Mutations in an antibody Fv designed against GreA

The target was transcription elongation factor GreA from Sphingobacteriales.

Target sequence (residues cited without a prefix): MKIAQLILSKNDFELLQNHLNLSTKLSEFNKKKLSMELKTARVLKSEDMPGDVVSENSYVEIEDTESGQKYNFILVSPNKADYKTNKLSVLAPIGVALLGYRPGIVVDWEMPTGLRTFRIVSVKRTTELESEQ

Starting Fv (heavy chain H: and light chain L:, each numbered sequentially): VH: QVQLVQSGAEVKKPGSSVKVSCKASGGNFRKYNIHWVRQAPGQGLEWMGIILVRYDDAYYNQRFKGRVTITADESTSTAYMELSSLRSEDTAVYYCARGFPDIPNEFVMAVWGQGTLVTVSS VL: DIVMTQTPLSLSVTPGQPASISCRSSQSLVKSDGTNLLHWYLQKPGQSPQLLIYEASNRFSGVPDRFSGSGSGTDFTLKISRVEAEDVGVYYCMQSLQSPDTFGQGTKLEIK

Folding the sequences together gives this model.
């Protein structure tokens, strides 16, 4: 198991910490992985977050390394989740797996269907997407 | 050809739970968005929720929040809907449905299961 | 929740004659790309619902061309140019723009 140093906003760190402490759904693999990641995470103010790190309000493209299937979505706070507009909660399984990582990193996460491995292909902040239009 | 085959009818006591299965054949189950819809006797259709299988992520009609759990098992290509704390007004036919094959579509229910009658009686 | 209102709730039609069913939403169903997220289903007696028309006007595969959908925004219409005996059942409109998805009350079509 490879453990990367996460880079997290204060808000994302607090959400993940609360999720670790309160969730009854996390597998033992995921609890162990997340616990270790949070212990070594670098926590920054939101304005200091690099644009290429997965965070709340990131547009993210990933690839499932086994199937080659690509997915994209926008990560949002839990109360703003709306699958109709491709906005997934940072606390959804895929959000919890990816927060704090950069493009090029391969991430393991245990799903109810088994261990899944994803490669982060690209990350953009949604405010940057709006500015470019 | 994609088909959705549901588990058989059930009779339940008030206060208990029911778990209805929906097995998909054909297509790529990981790409499916599986909806659940119910229909009480002589009534119209009521949307209960959806699971995005590719993200293992479920969303619910708020009127069922706290009583409905929707899950999927990719290894068996089966979705499940569990309704807890059953009441007599939960007596209905429960349908699963999915969008267009081979293209994720969370907006349209193109393929429907045959329905599962759940009867809740004292 | 977006409320969907169908009229009429019941319709009795002589075979070969046209039929028209109206669906009105409590708010616009236009997505940002201009698509109307309004769909029509038929539930024949004893059967599961089946998709007829998606996105206001597109016929689903295998649906006869005597079925057509029209409308935009909040007002939509399903038309059957010549009703046949196999068209009996309950017709539902459904919106999928905003969660939860919501259905109209249904329009029962009968042959007289």
């Amino acid at each position: 198991m490879k453990i990367a140093q996460l880079i997290l906003s204060k808000n994302d760190f607090e959400l993940l910490q609360n999720h670790l402490n309160l969730s009854t759904k996390l597998s033992e693999f995921n609890k162990k992985k997340l616990s270790m990641e949070l212990k070594t995470a670098r926590v920054l103010k939101s304005e200091d977050m690099p644009g290429d790190v997965v965070s709340e309000n990131s547009y993210v493209e990933i690839e499932d390394t086994e199937s080659g299937q690509k997915y994209n979505f926008i990560l949002v706070s839990p109360n703003k989740a709306d699958y109709k507009t491709n906005k997934l909660s940072v606390l959804a399984p895929i959000g919890v797996a990816l927060l704090g990582y950069r493009p090029g990193i391969v991430v393991d996460w245990e799903m109810p269907t088994g261990l899944r491995t994803f490669r982060i292909v690209s990350v953009k902040r949604t405010t940057e997407l709006e500015s470019e239009q | 050809q994609v088909q959705l085959v549901q588990s058989g009818a059930e009779v339940k006591k008030p206060g208990s739970s029911v778990k209805v299965s929906c097995k998909a054949s054909g297509g790529n189950f990981r790409k499916y968005n599986i909806h659940w819809v119910r229909q009480a006797p002589g009534q119209g259709l009521e949307w209960m929720g959806i699971i995005l299988v590719r993200y293992d992520d479920a969303y619910y009609n708020q009127r069922f929040k706290g009583r409905v759990t929707i899950t999927a098992d990719e290894s068996t290509s089966t979705a499940y809907m569990e309704l807890s704390s059953l009441r007599s007004e939960d007596t209905a036919v429960y349908y699963c449905a999915r969008g267009f094959p081979d293209i994720p579509n969370e907006f349209v229910m193109a393929v429907w299961g045959q329905g599962t009658l759940v009867t809740v009686s004292s | 929740d977006i409320v969907m209102t169908q009229t009429p709730l019941s319709l009795s039609v002589t075979p070969g004659q046209p039929a028209s069913i109206s669906c009105r939403s409590s708010q616009s169903l236009v997505k940002s790309d201009g698509t109307n997220l309004l769909h029509w289903y038929l539930q024949k007696p004893g059967q599961s619902p089946q998709l007829l028309i998606y996105e206001a006007s597109n016929r689903f595969s295998g649906v006869p061309d005597r079925f057509s959908g029209s409308g935009s925004g909040t007002d939509f219409t399903l038309k059957i140019s010549r009703v046949e005996a196999e068209d009996v059942g309950v017709y539902y409109c459904m919106q999928s723009l905003q969660s939860p998805d919501t259905f109209g009350q249904g329009t029962k079509l009968e042959i007289k």

All structures and binding effects described here were computed, not measured.

The first mutant was H:Tyr55Met + L:Leu97Gly. The tyrosine lay against target Tyr71, Phe73 and Leu88 and hydrogen-bonded to the Asn72 backbone, while the leucine grazed Lys84. The mutant was predicted to fall far below the baseline, then the starting design. It yielded no reliable pose, possibly because this partly aromatic patch needs a ring at H:55, although the two mutations were not separated.

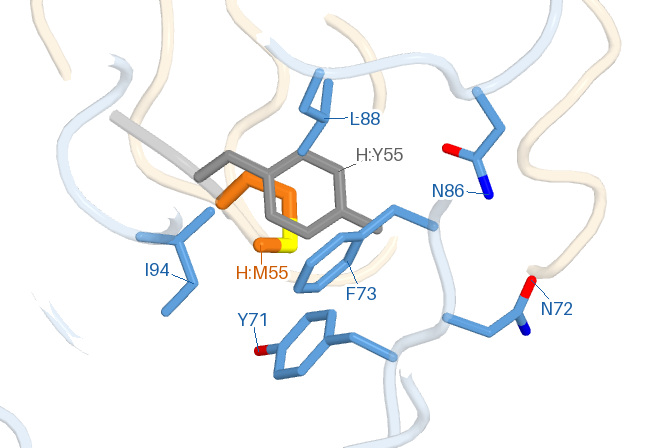
H:Tyr55Met near target Tyr71, Phe73 and Leu88, with the old side chain gray, the new one orange and target residues blue. Only one of the repeated predictions is pictured each time, with dashes for its possible hydrogen bonds; the discussion ignores those that don't recur across predictions.

H:Asp57Ala shortened a residue in marginal contact with Leu88, Ala92 and Pro93. The mutation undermined the predicted interaction. The binder could no longer be placed with confidence, which such faint contacts did not explain.

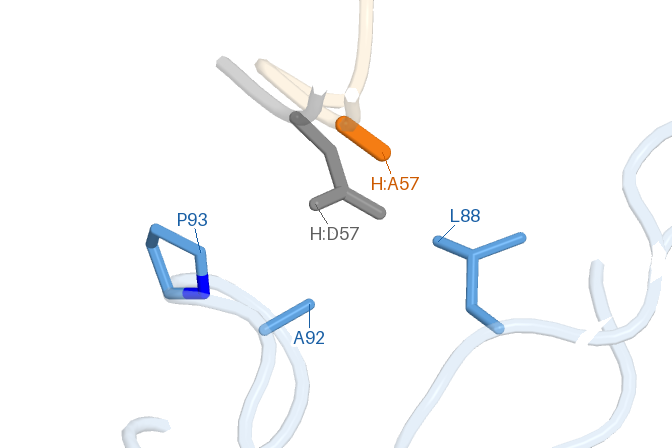
H:Asp57Ala beside target Leu88, Ala92 and Pro93.

H:Ile50Met + H:Asp56Val altered residues resting on Tyr83 and Pro112, respectively. The computed binding call was a large loss. No dependable complex emerged. Either a poorer fit against Tyr83 or removal of the carboxylate beside Pro112 could have been responsible.

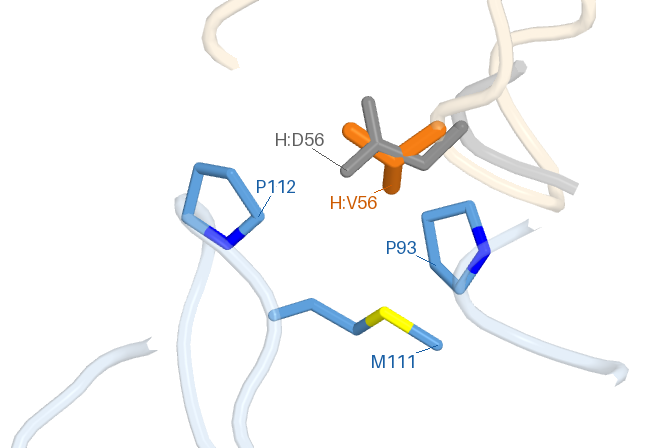
H:Asp56Val near target Pro93, Met111 and Pro112.

H:Lys31Asn + H:Arg54Tyr replaced a lysine touching Gln69 and an arginine touching Tyr71. This binder was predicted to outperform the baseline and took its place. H:Asn31 hydrogen-bonded to Tyr71. H:Tyr54 settled against Asp64, Tyr71, Arg116 and Phe118, with a hydrogen bond to Asp64 and a backbone hydrogen bond with Arg116. Nearby, H:Tyr55 reached Ile94 but lost its bond to Asn72. A neutral ring tipped with a hydroxyl probably suited this mixed aromatic and charged site better than a positive charge near Arg116.

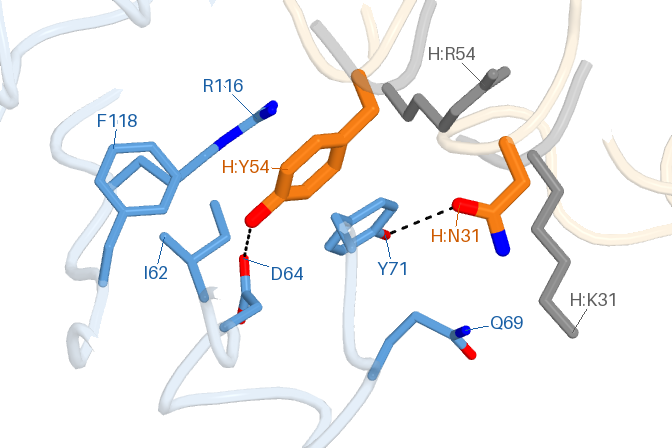
H:Lys31Asn + H:Arg54Tyr among target Asp64, Gln69, Tyr71, Arg116 and Phe118.

H:Asn31Leu + L:Gln98Tyr changed the asparagine bonded to Tyr71 and a glutamine at the edge of Lys84. Together they weakened the modelled interaction. H:Leu31 leaned on Gln69 without the hydrogen bond, and L:Tyr98 stayed peripheral. H:Pro104 met Gln69, while H:Glu106 replaced H:Phe107 against Tyr83. Losing that aromatic packing may have been the cost, but it could not be traced to either mutation.

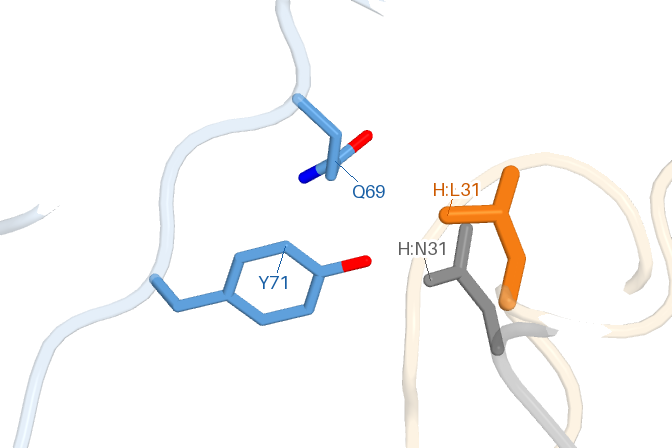
H:Asn31Leu beside target Gln69 and Tyr71.

In H:Asp56Ser + H:Asp57Trp, the first aspartate had rested on Pro112 and the second had brushed Leu88, Ala92 and Pro93. The predicted result was a large loss. No credible pose was found. Tryptophan may have been too bulky here, or H:Asp56 may have been needed.

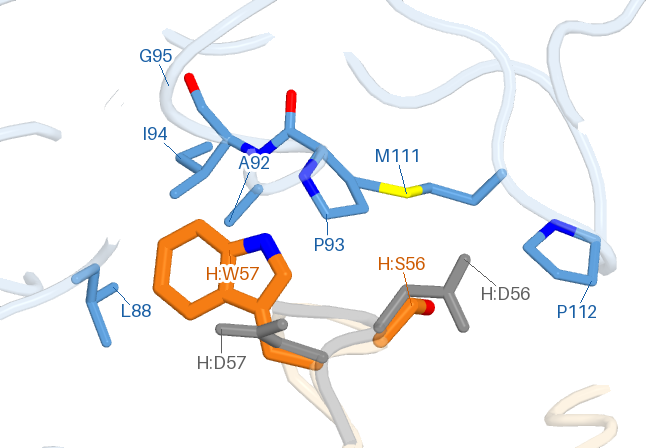
H:Asp56Ser + H:Asp57Trp overlaid on the baseline pose, near target Leu88, Ala92, Pro93 and Pro112.

H:Tyr54Ser removed the ring lying among Asp64, Tyr71, Arg116 and Phe118. The mutant greatly underperformed the baseline in the predictions. Serine touched only Tyr71, and the hydrogen bonds disappeared. A hydroxyl was apparently of little use without the reach and packing surface of the ring.

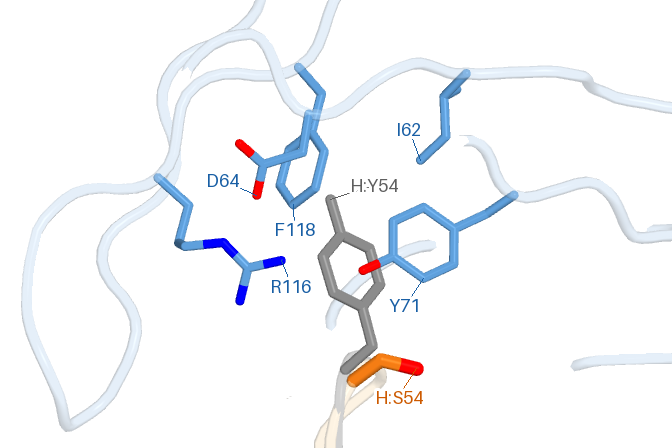
H:Tyr54Ser with target Asp64, Tyr71, Arg116 and Phe118.

H:Leu52Ile + L:Asp101Ile changed a leucine against Tyr83 and an aspartate salt-bridged to Lys84. The pair severely undermined the computed interaction, leaving the pose uncertain. Isoleucine cannot balance the charge of lysine, which offered a likely cause, though altered branching beside Tyr83 may also have mattered.

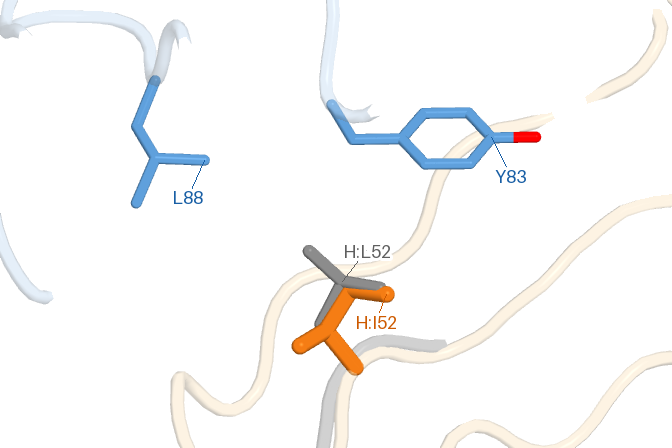
H:Leu52Ile overlaid on the baseline pose, near target Tyr83 and Leu88.

H:Tyr55Ile + H:Phe107Gln replaced one ring contacting Tyr71, Phe73, Leu88 and Ile94 and another contacting Tyr83 and Lys84. The binding prediction was a large loss. No reliable complex was obtained, plausibly because aromatic packing was removed from two patches at once.

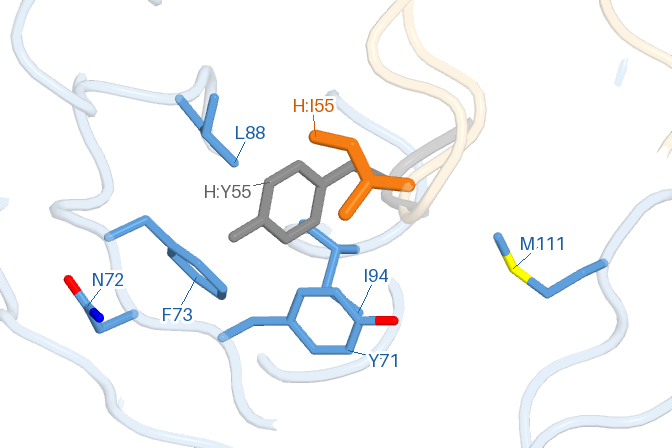
H:Tyr55Ile facing target Tyr71, Phe73, Leu88 and Ile94.

H:Arg30Lys + L:Leu97Phe exchanged an arginine paired with Asp64, close to the like charge of Arg116, and a leucine grazing Lys84. The mutant was predicted to perform like the baseline and was not kept. Lysine preserved the salt bridge, phenylalanine scarcely reached Lys84, and H:Asn31 gained packing against Tyr71. Either positive side chain seemed adequate for Asp64.

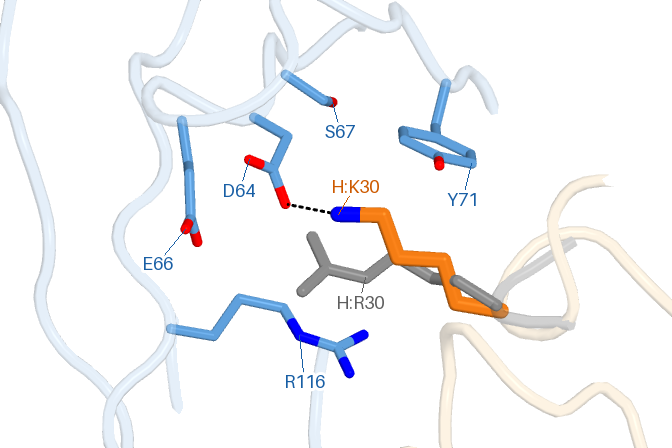
H:Arg30Lys near target Asp64, Glu66, Ser67 and Arg116.

H:Asn31Lys restored the original residue in place of the asparagine bonded to Tyr71. The modelled interaction was essentially undisturbed, and the baseline retained asparagine. Lysine only brushed Gln69, while L:Ser99 gained contact with Lys84. The hydrogen bond therefore appeared dispensable, pointing to H:Arg54Tyr as the source of the earlier gain.

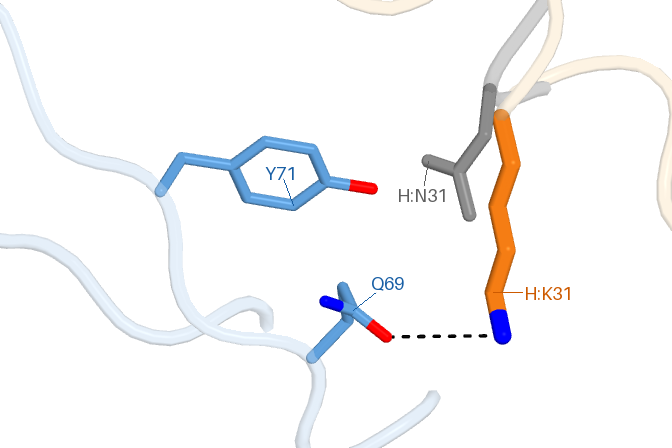
H:Asn31Lys beside target Gln69 and Tyr71.

H:Tyr54Arg + L:Gln98Glu reverted the tyrosine engaging Asp64, Tyr71, Arg116 and Phe118 and changed the glutamine bordering Lys84. The computed call was a loss. Arginine contacted only Tyr71, glutamate formed no salt bridge with Lys84, and H:Arg30 came to rest against Arg116. Loss of the tyrosine's contacts was the likelier cause, in line with the serine mutant.

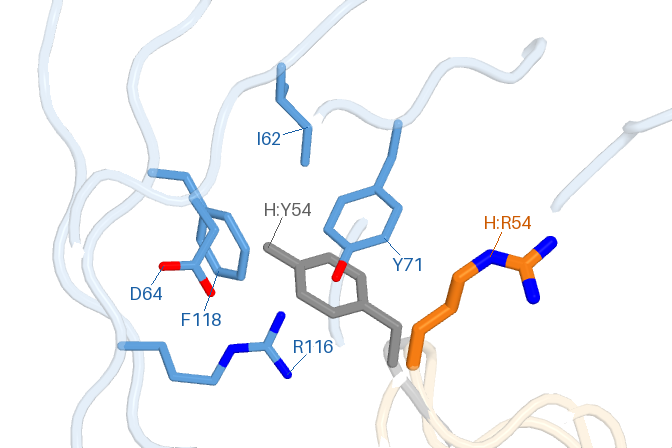
H:Tyr54Arg with target Asp64, Tyr71, Arg116 and Phe118.

H:Tyr59Lys + H:Phe107Leu replaced two rings against Tyr83, the second also touching Lys84. This binder was predicted to trail the baseline by a wide margin, and its placement was unresolved. Tyr83 may favor aromatic neighbors, though the share of each ring remained unknown.

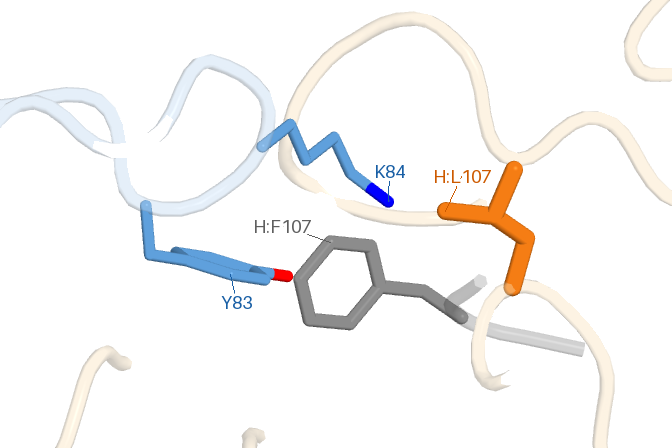
H:Phe107Leu overlaid on the baseline pose, beside target Tyr83 and Lys84.

L:Ser99Phe enlarged a small residue lying against Tyr83. This mutation alone sharply weakened the predicted interaction. No trustworthy pose remained, suggesting that Tyr83, already surrounded by heavy-chain side chains, left no room for another ring.

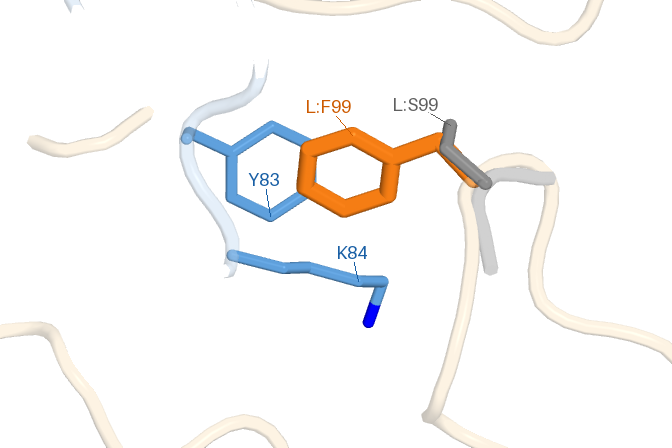
L:Ser99Phe overlaid on the baseline pose, beside target Tyr83 and Lys84.

H:Val53Ile added a carbon to a residue that scarcely reached Arg116. The computed binding call was a gain, and the mutant became the baseline. Isoleucine made no consistent target contact in this model, so contacts did not explain the result. It may have helped support the loop carrying H:Tyr54 and H:Tyr55.

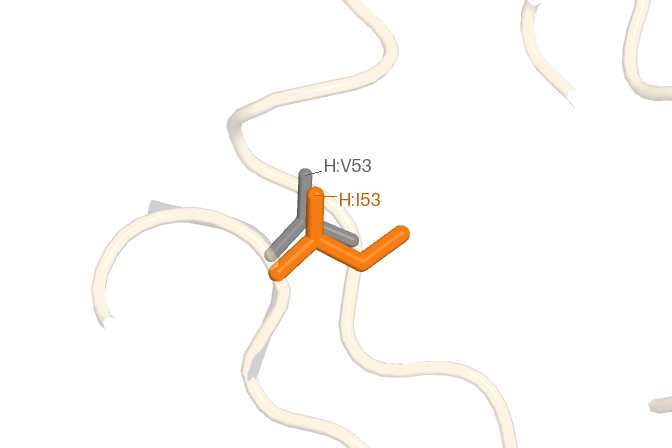
H:Val53Ile, with no target residue close enough to be drawn.

H:Tyr55Phe + H:Asp57Leu changed the ring against Tyr71, Phe73, Leu88 and Ile94 and the aspartate skimming Leu88 and Ala92. The mutant was predicted to outperform the baseline and was carried forward. Phenylalanine kept the same partners, and leucine now packed against Leu88 and Ala92. Both mutations reduced polarity over a hydrophobic surface, and leucine probably covered an area that alanine could not reach, but neither was tested alone.

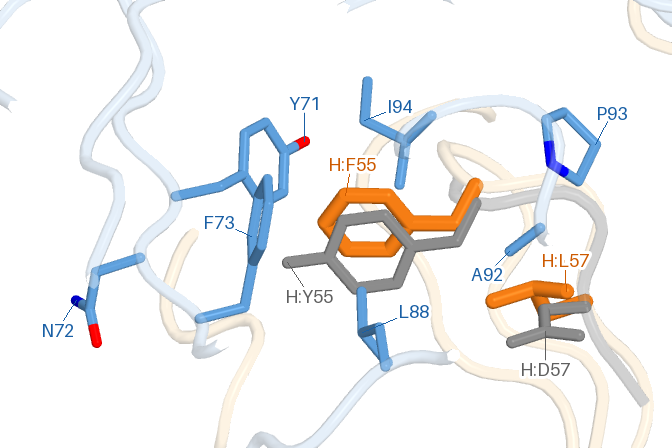
H:Tyr55Phe + H:Asp57Leu facing target Tyr71, Phe73, Leu88, Ala92 and Ile94.

H:Pro104Met replaced a proline resting on Tyr71. The predicted interaction was left about the same, and proline was retained. Methionine lightly touched Tyr71, Asn72 and Asn86, perhaps trading close packing for looser contact of similar value.

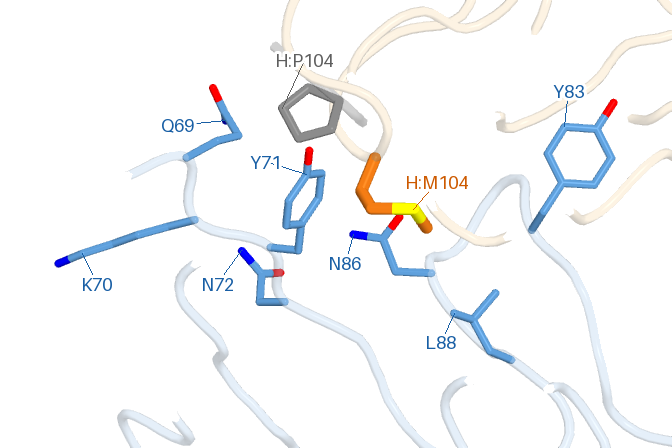
H:Pro104Met near target Tyr71, Asn72 and Asn86.

The best design combined H:Lys31Asn + H:Val53Ile + H:Arg54Tyr + H:Tyr55Phe + H:Asp57Leu. It was predicted to bind far better than the starting Fv, with a confidently modelled interface.

Final sequence: VH: QVQLVQSGAEVKKPGSSVKVSCKASGGNFRNYNIHWVRQAPGQGLEWMGIILIYFDLAYYNQRFKGRVTITADESTSTAYMELSSLRSEDTAVYYCARGFPDIPNEFVMAVWGQGTLVTVSS VL: DIVMTQTPLSLSVTPGQPASISCRSSQSLVKSDGTNLLHWYLQKPGQSPQLLIYEASNRFSGVPDRFSGSGSGTDFTLKISRVEAEDVGVYYCMQSLQSPDTFGQGTKLEIK

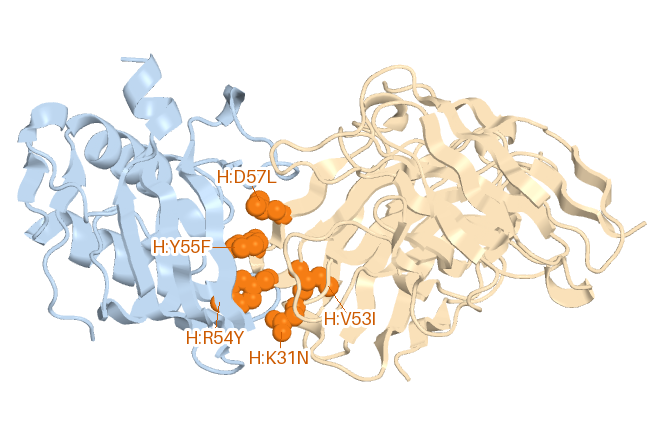
The final complex, with the target pale blue, the binder pale orange and side chains that differ from the start as orange spheres.

Overall, the predictions favored a binder centered on the second heavy-chain binding loop. They preferred tyrosine at H:54 to bond with Asp64 and pack against Tyr71 and Arg116, an aromatic ring at H:55 over Tyr71, Phe73, Leu88 and Ile94, and, alongside H:Phe55, leucine at H:57 against Leu88 and Ala92. Isoleucine was favored at H:53 for unclear reasons, although the final model showed a backbone hydrogen bond with Arg116. Arginine or lysine at H:30 served Asp64, while H:31 and H:104 tolerated some change.

Around Tyr83 and Lys84, the predictions favored keeping aliphatic H:Ile50 and H:Leu52, aromatic H:Tyr59 and H:Phe107, small L:Ser99 and acidic L:Asp101, as well as H:Asp56 beside Pro112. Except for L:Ser99, that evidence came from paired mutations. The clearest changes to avoid were shrinking H:54 to serine or H:57 to alanine and placing a bulky ring at L:99. Every mutant that removed the ring at H:55, H:59 or H:107 was also predicted to bind far worse.